A protein surface that mixes oily side chains with charged ones poses a double problem: a binder has to cover the oily parts closely while giving each charge a partner or leaving it in water. The target here, a peptidase A2 domain-containing protein from the Patescibacteria group, offered such a surface, with leucines, phenylalanines and a proline among aspartates and lysines. The binder was a nanobody, numbered sequentially along its chain instead of by an antibody scheme. All complexes were modeled, and all binding outcomes were predicted from them, not measured.

Target sequence: MKFPYLKQPNLLNPQQPWISRPIIPIRISHKNNSLNISALIDSGADFCLFHSEIGRRLDIEIEKGKTLKFFGIEGSPINAHLHLVKIQVIDIDHSVTIPIAFTESPGVVAILGQLGFFDNFRIKFEKDRNIIEVTPVKRK

Starting nanobody: QVQLQESGGGLVQAGGSLRLSCAVSGITSGILAEYWYRQAPGKQRELVAIIILGDITLYADSAKGRFTISRDNTKNTVYLQMDNLKPEDTAVYYCNAFTKGESYWGQGTQVTVSS

The predicted pose of the binder on its target:
């Protein structure tokens, strides 16, 4: 499945007013709850990392998840709680159950990282063509 | 280069127990997680359990309270202890290891639970 890069305002550089990010639409589900969100594909992240409010909207008891501690890109500590969550990339008829780390850390919204996302999907980045190709790799 | 070999499958009566083993060999230092999946005939492969960084364990709803994943880090072996087995647990069980960018699979071991 092919997706365009998402253009976002570049508030820090007026000489480049827009930045294109590999952000794709996903549906996430837990038990009988689901919601659609946009998530950043980040091959440099070891884990899928979402803000805890997303988990609470799915009625996930965040603090009951196993604790994970690691460091962000700038060396800041990140405390998170792991839960298994079902995800579906929009327009791909394929759902997977993956570990998602939920954190209260400000500035984190939704990041799709190595464990969970890159072990279930092949990603081809063609930024010059405005194309992200997503292909499931763990299927029957 | 990681190689996985499952063992411990077989025929068991409902209510019984089995312990599956997954021997992990090769270059294991980059393993981020190991998984147990299962696939019943005519069904999609499903996650059963995951052990992250050799320590943190997570379970699918179908496995919670009955199955336990563990790892012996000195033997590089992942286990799945399956208790109170049901006919619905009949499947081929696969272990899987993920390193950054690469996924490695065992060949599977058959578990058959008779009523």
């Amino acid at each position: 499945m092919k997706f365009p890069y998402l253009k976002q305002p570049n508030l820090l550089n007026p000489q480049q007013p827009w930045i294109s990010r590999p952000i794709i639409p996903i549906r996430i589900s837990h038990k009988n709850n689901s919601l659609n969100i946009s998530a950043l594909i980040d091959s440099g992240a070891d884990f899928c990392l979402f803000h805890s409010e997303i988990g609470r909207r799915l009625d996930i008891e965040i603090e009951k998840g196993k604790t994970l501690k690691f460091f962000g890109i700038e060396g800041s500590p990140i405390n998170a709680h792991l839960h298994l969550v079902k995800i579906q990339v929009i327009d791909i008829d394929h759902s997977v159950t993956i570990p998602i780390a939920f954190t209260e850390s400000p500035g984190v919204v939704a990041i799709l990282g190595q464990l969970g996302f890159f072990d279930n999907f092949r990603i081809k980045f063609e930024k010059d063509r405005n194309i992200i190709e997503v292909t499931p790799v763990k299927r029957k | 280069q990681v190689q996985l070999q499952e063992s411990g499958g077989g025929l068991v009566q409902a209510g019984g127990s089995l312990r599956l083993s997954c021997a992990v060999s090769g270059i294991t230092s980059g393993i981020l997680a190991e998984y147990w999946y299962r696939q019943a005939p005519g069904k999609q492969r499903e996650l059963v359990a995951i052990i992250i960084l050799g320590d943190i364990t997570l379970y699918a709803d179908s496995a919670k309270g009955r199955f336990t994943i563990s790892r012996d880090n000195t033997k590089n072996t992942v286990y799945l202890q399956m208790d109170n087995l049901k006919p619905e647990d009949t499947a081929v069980y696969y272990c899987n290891a993920f390193t950054k960018g690469e996924s490695y699979w065992g060949q599977g071991t058959q578990v058959t639970v008779s009523s």

The first design carried A33G in CDR1, a change predicted to increase affinity. The binder's Ala33 had rested against target Leu115, which glycine hardly reached. However, binder Tyr35 and Ile50 now packed on that leucine, Ile50 leaving target Pro99, and binder Arg45 met target Lys140. Removing the methyl group may have let its neighbors settle around Leu115. This became the working design.

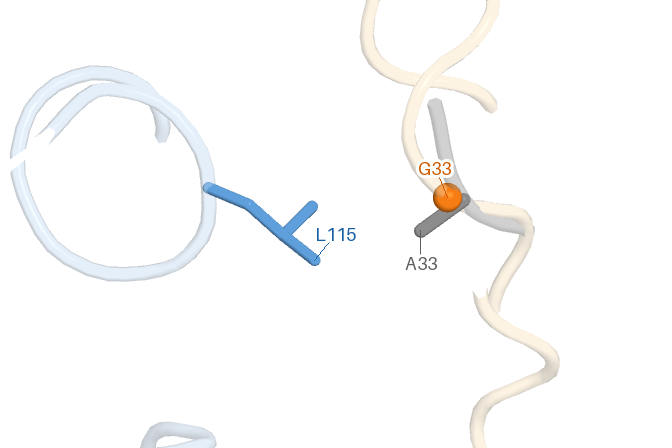
A33G beside target Leu115, with the old side chain in gray, the new one in orange and the target's residues in blue. In every panel, a dashed line is a polar contact in that particular model; a bond that most other predictions lack is treated as absent in the text.

Predicted binding by the N96Q variant, altered in CDR3, trailed that of the working design. Binder Asn96 had hydrogen-bonded to target Lys138, whereas glutamine only brushed target Asp119, and Arg45 lost Lys140. The extra methylene probably carried the amide past its partner, so the asparagine stayed.

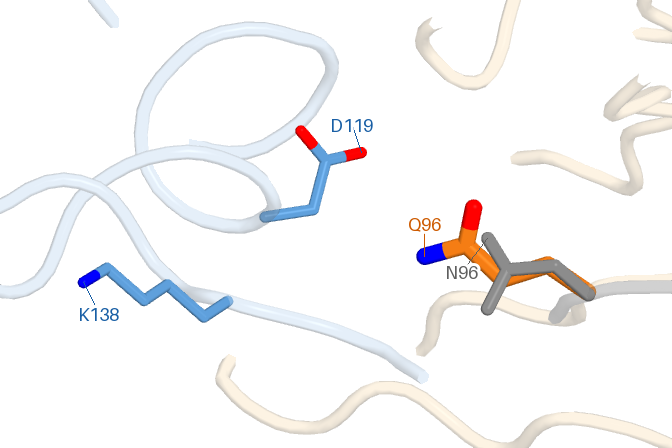
N96Q with target Asp119 and Lys138.

In this binder, L58V in CDR2 sharply reduced computed binding. Valine still touched target Leu82 and Leu84, as leucine had, but binder Ile52 lost target Pro99 and Ile50 shifted from Leu115 to Pro99. A side chain branched next to the backbone may have fitted this hydrophobic patch poorly, disturbing the residues around it.

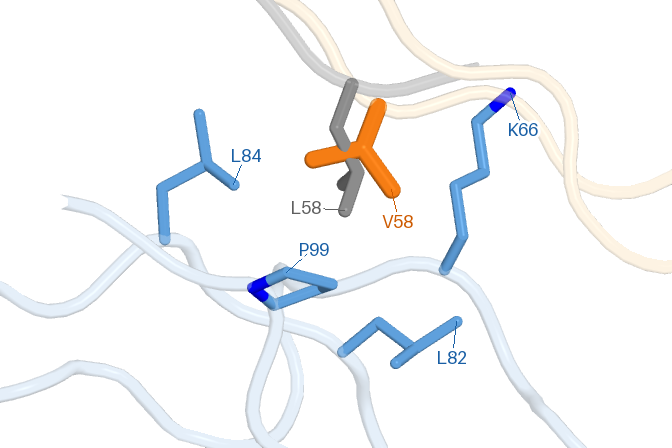
L58V with target Lys66, Leu82, Leu84 and Pro99.

Modeled binding under I52F, also in CDR2, was severely impaired. Binder Ile52 had nestled among target Phe47, Leu82, Pro99 and Leu115. The variant could not be placed reliably on the target, so its contacts were unknown, but a rigid ring may have been too bulky for so enclosed a spot.

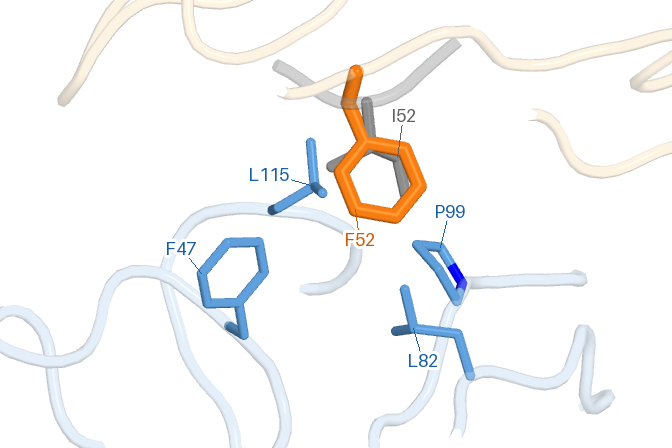
I52F with target Phe47, Leu82, Pro99 and Leu115.

With F98I in CDR3, affinity was expected to fall steeply. Binder Phe98 had spread across target Gln114, Leu115, Phe118 and Asp119. Isoleucine kept only Leu115 and Asp119, and binder Ile52 lost Phe47. Hydrophobicity alone seemed insufficient where a broad aromatic face had reached from the target's loop to its helix.

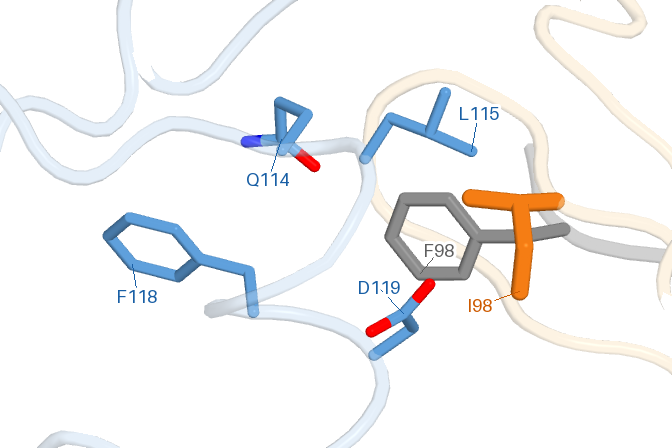
F98I with target Gln114, Leu115, Phe118 and Asp119.

The G101H variant, another CDR3 change, fell far behind the working design in predicted binding. The backbone of binder Gly101 had hydrogen-bonded to target Gln114. Histidine made no lasting contact, while binder Lys100 slipped off Gln114 and Arg45 off Lys140. Glycine permits backbone angles that other residues resist, and the loop may have needed that freedom.

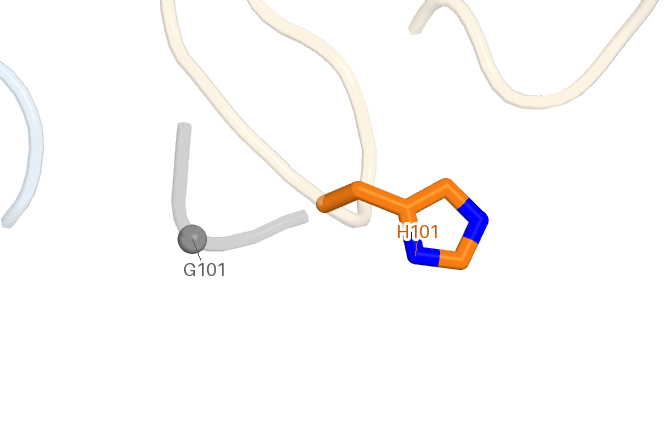
G101H, with the old binder laid onto the new pose and no target residue close enough to be drawn.

Next door, K100N reduced predicted binding. Binder Lys100 had formed a salt bridge with target Asp46 and lain against Gln114, and the short, neutral asparagine held neither. The Gly101 hydrogen bond went too, as did the contacts of Phe98 with Leu115 and Arg45 with Lys140. Lysine's reach and charge apparently helped to anchor CDR3.

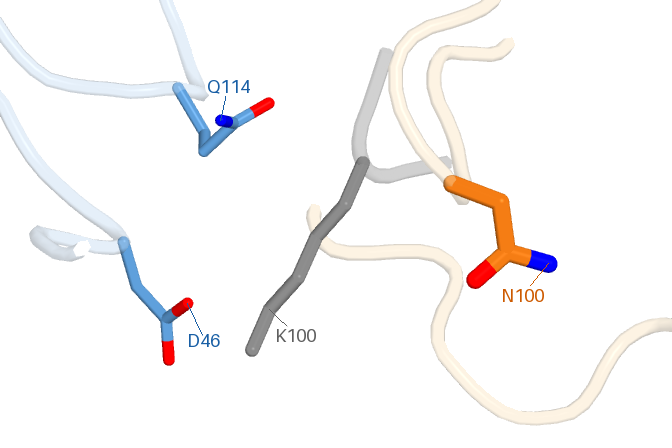
K100N with target Asp46 and Gln114.

Computed binding under I56W in CDR2 was greatly impaired. Tryptophan kept the binder isoleucine's contacts with target Lys66 and Leu82, added Leu68 and hydrogen-bonded to the backbone of Thr67. Binder Ile50 also gained target Pro99, and Leu58 gained His83. These contacts did not explain the loss, although fitting in the large ring may have imposed strain.

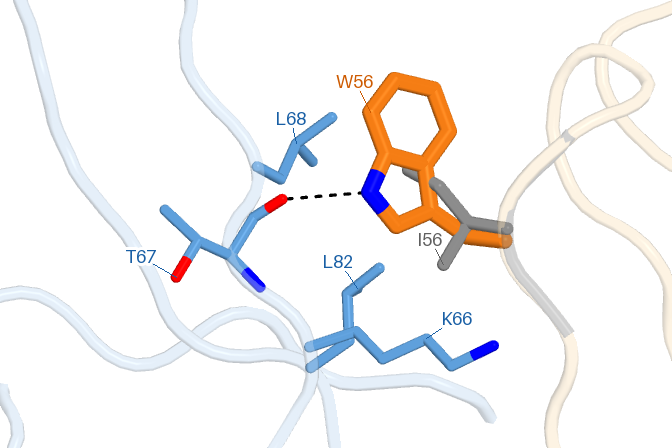
I56W with target Lys66, Thr67, Leu68 and Leu82.

In the case of S103D in CDR3, affinity was predicted to decrease. Binder Ser103 had only grazed target Lys138, and aspartate formed a salt bridge with it. That apparent gain left the result unexplained. In general, though, a salt bridge near solvent may not repay the cost of stripping water from its charges.

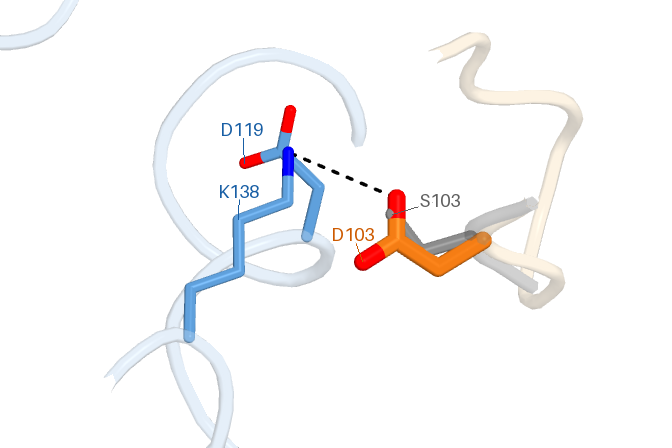
S103D with target Asp119 and Lys138.

Predicted binding by the F98Y variant in CDR3 surpassed that of the working design. Tyrosine preserved the ring's packing on target Gln114, Leu115, Phe118 and Asp119 and added a hydrogen bond to Gln114. Read alongside F98I, this suggested that the position needed an aromatic ring and could profit from a polar group on it. The change joined A33G in the working design.

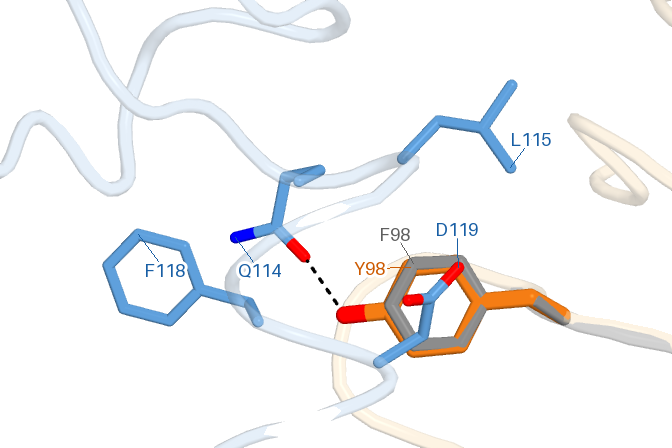
F98Y with target Gln114, Leu115, Phe118 and Asp119.

In this updated binder, L32Y in CDR1 greatly reduced modeled binding. Binder Leu32 had packed on target Asp46 and Leu115, and tyrosine touched both plus Gln114. Meanwhile, binder Lys100 lost its salt bridge to Asp46 and Gly101 its hydrogen bond to Gln114. The ring appeared to fit poorly in the leucine's place, at the expense of CDR3.

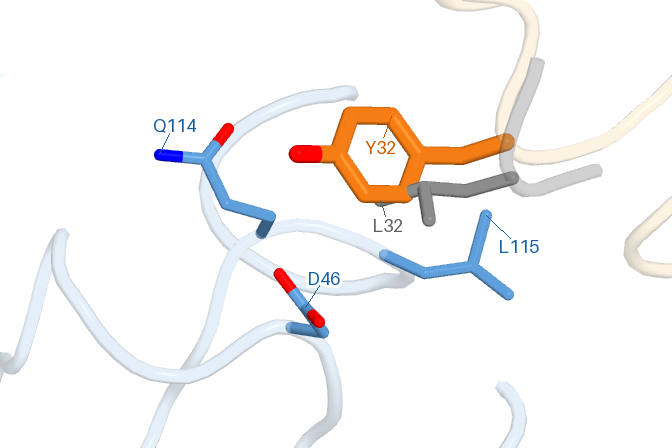
L32Y with target Asp46, Gln114 and Leu115.

Predicted binding under L58I in CDR2 was heavily impaired. In the working design, binder Leu58 lay on target Leu82, Leu84 and Pro99, but its isomer yielded no trustworthy arrangement of the complex. Isoleucine matches leucine in size yet branches next to the backbone, like valine, so both results pointed to shape as the likely requirement.

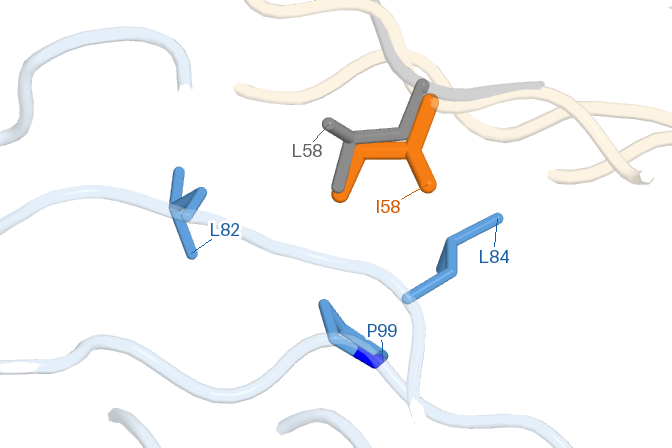
L58I with target Leu82, Leu84 and Pro99, the variant laid onto the earlier design's pose.

With Y35K in CDR1, affinity was expected to stay about the same. Binder Tyr35 had packed on target Leu115 and hydrogen-bonded to Asp119. Lysine gave up the packing and formed a salt bridge with Asp119, while binder Thr57 lost its backbone hydrogen bond to target Lys66. Gains and losses plausibly canceled, and the tyrosine was kept.

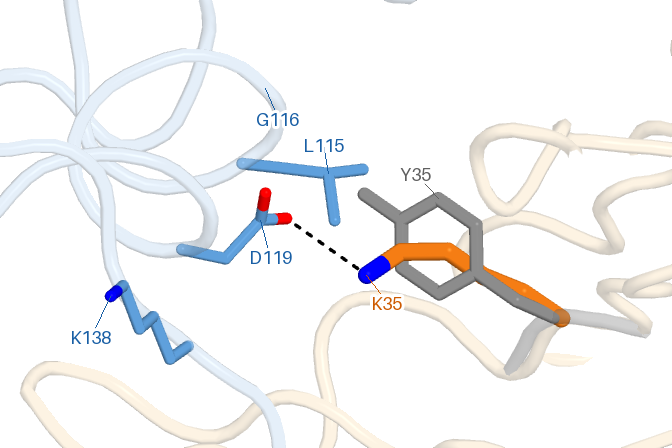
Y35K with target Leu115, Gly116, Asp119 and Lys138.

The S103L variant in CDR3 lagged behind the working design in computed binding. Binder Ser103 had no persistent target contact, whereas leucine leaned on target Arg139. As with aspartate, a new contact came with a poorer result for no evident reason. A small, neutral side chain may simply have suited this edge of the site.

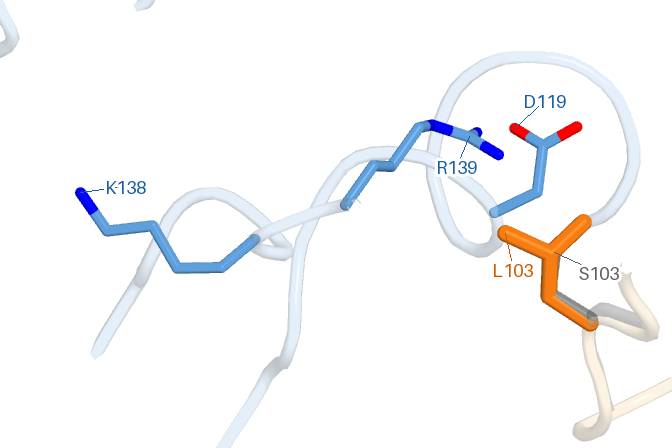
S103L with target Asp119, Lys138 and Arg139.

Back in CDR1, L32V reduced predicted binding sharply. The binder leucine's packing on target Asp46 and Leu115 gave way to a complex too uncertain to interpret. Valine may have been too short to fill the same space, and together with tyrosine it suggested a narrow tolerance for size and shape.

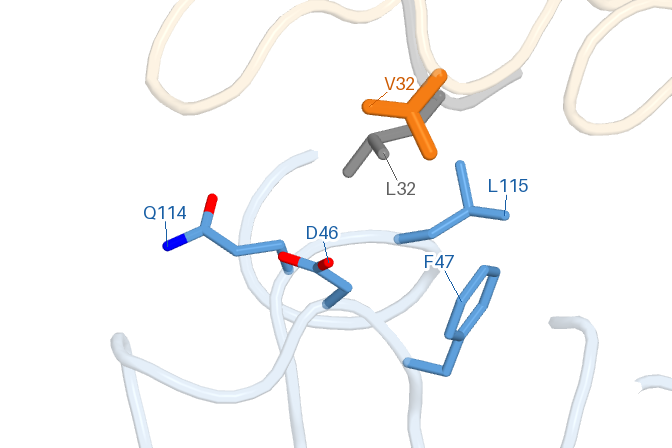
L32V with target Asp46, Phe47, Gln114 and Leu115.

Modeled binding under L32F was greatly impaired. Again no dependable pose emerged to compare with the leucine's contacts on target Asp46 and Leu115. Since phenylalanine lacks a hydroxyl, that group was unlikely to have been tyrosine's only problem. The simplest inference was that neither a ring nor a shorter branch could reproduce leucine's fit.

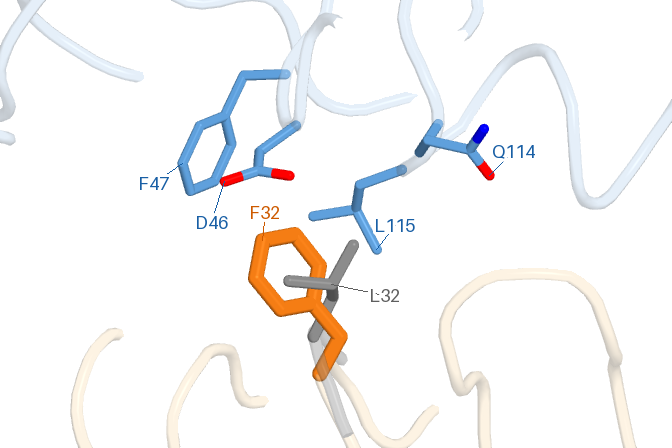
L32F with target Asp46, Phe47, Gln114 and Leu115.

The best design overall therefore carried A33G and F98Y. Its predicted binding was far better than that of the starting nanobody, although confidence in the modeled interface was only moderate.

Final nanobody: QVQLQESGGGLVQAGGSLRLSCAVSGITSGILGEYWYRQAPGKQRELVAIIILGDITLYADSAKGRFTISRDNTKNTVYLQMDNLKPEDTAVYYCNAYTKGESYWGQGTQVTVSS

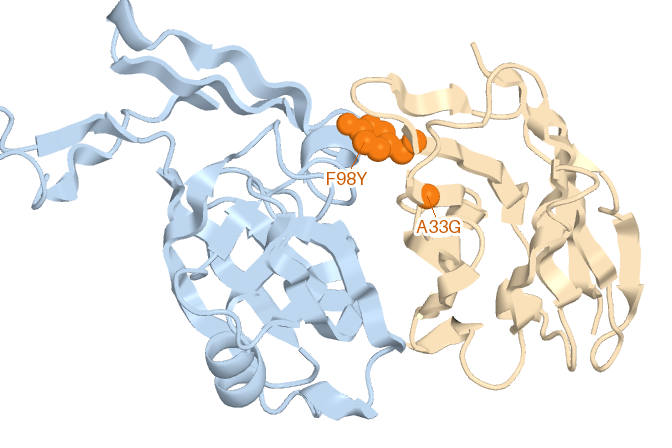
The whole final complex, with the target in pale blue, the binder in pale orange and the side chains that differ from the start as orange spheres.

The predictions favored a binder that enclosed target Leu115 with Leu32, Tyr35, Ile50, Ile52 and Tyr98, with glycine at position 33 apparently leaving them room. On the target's strands, they favored closely fitted aliphatic side chains: Ile52 and Leu58 against Leu82 and Pro99, and Ile56 against Lys66, Leu68 and Leu82. Framework Leu47 on target Leu84 and Thr97, Leu53 on target Phe47, and Thr57 hydrogen-bonded to target Lys66 also contributed contacts, but were never varied.

Among the polar contacts, the models preferred an aromatic ring at binder position 98, best as a tyrosine bonded to target Gln114, along with Lys100 for target Asp46 and Gly101 for a backbone bond to Gln114. Position 35 accepted either tyrosine or lysine as a partner for target Asp119, while Asn96 and Ser103 were best left alone. The predictions disfavored aromatic rings at positions 32, 52 and 56, valine at 32, valine or isoleucine at 58, and loss of the ring at 98. Extra contacts alone were a poor guide, and the changes that paid off were small ones that left most of the existing fit intact.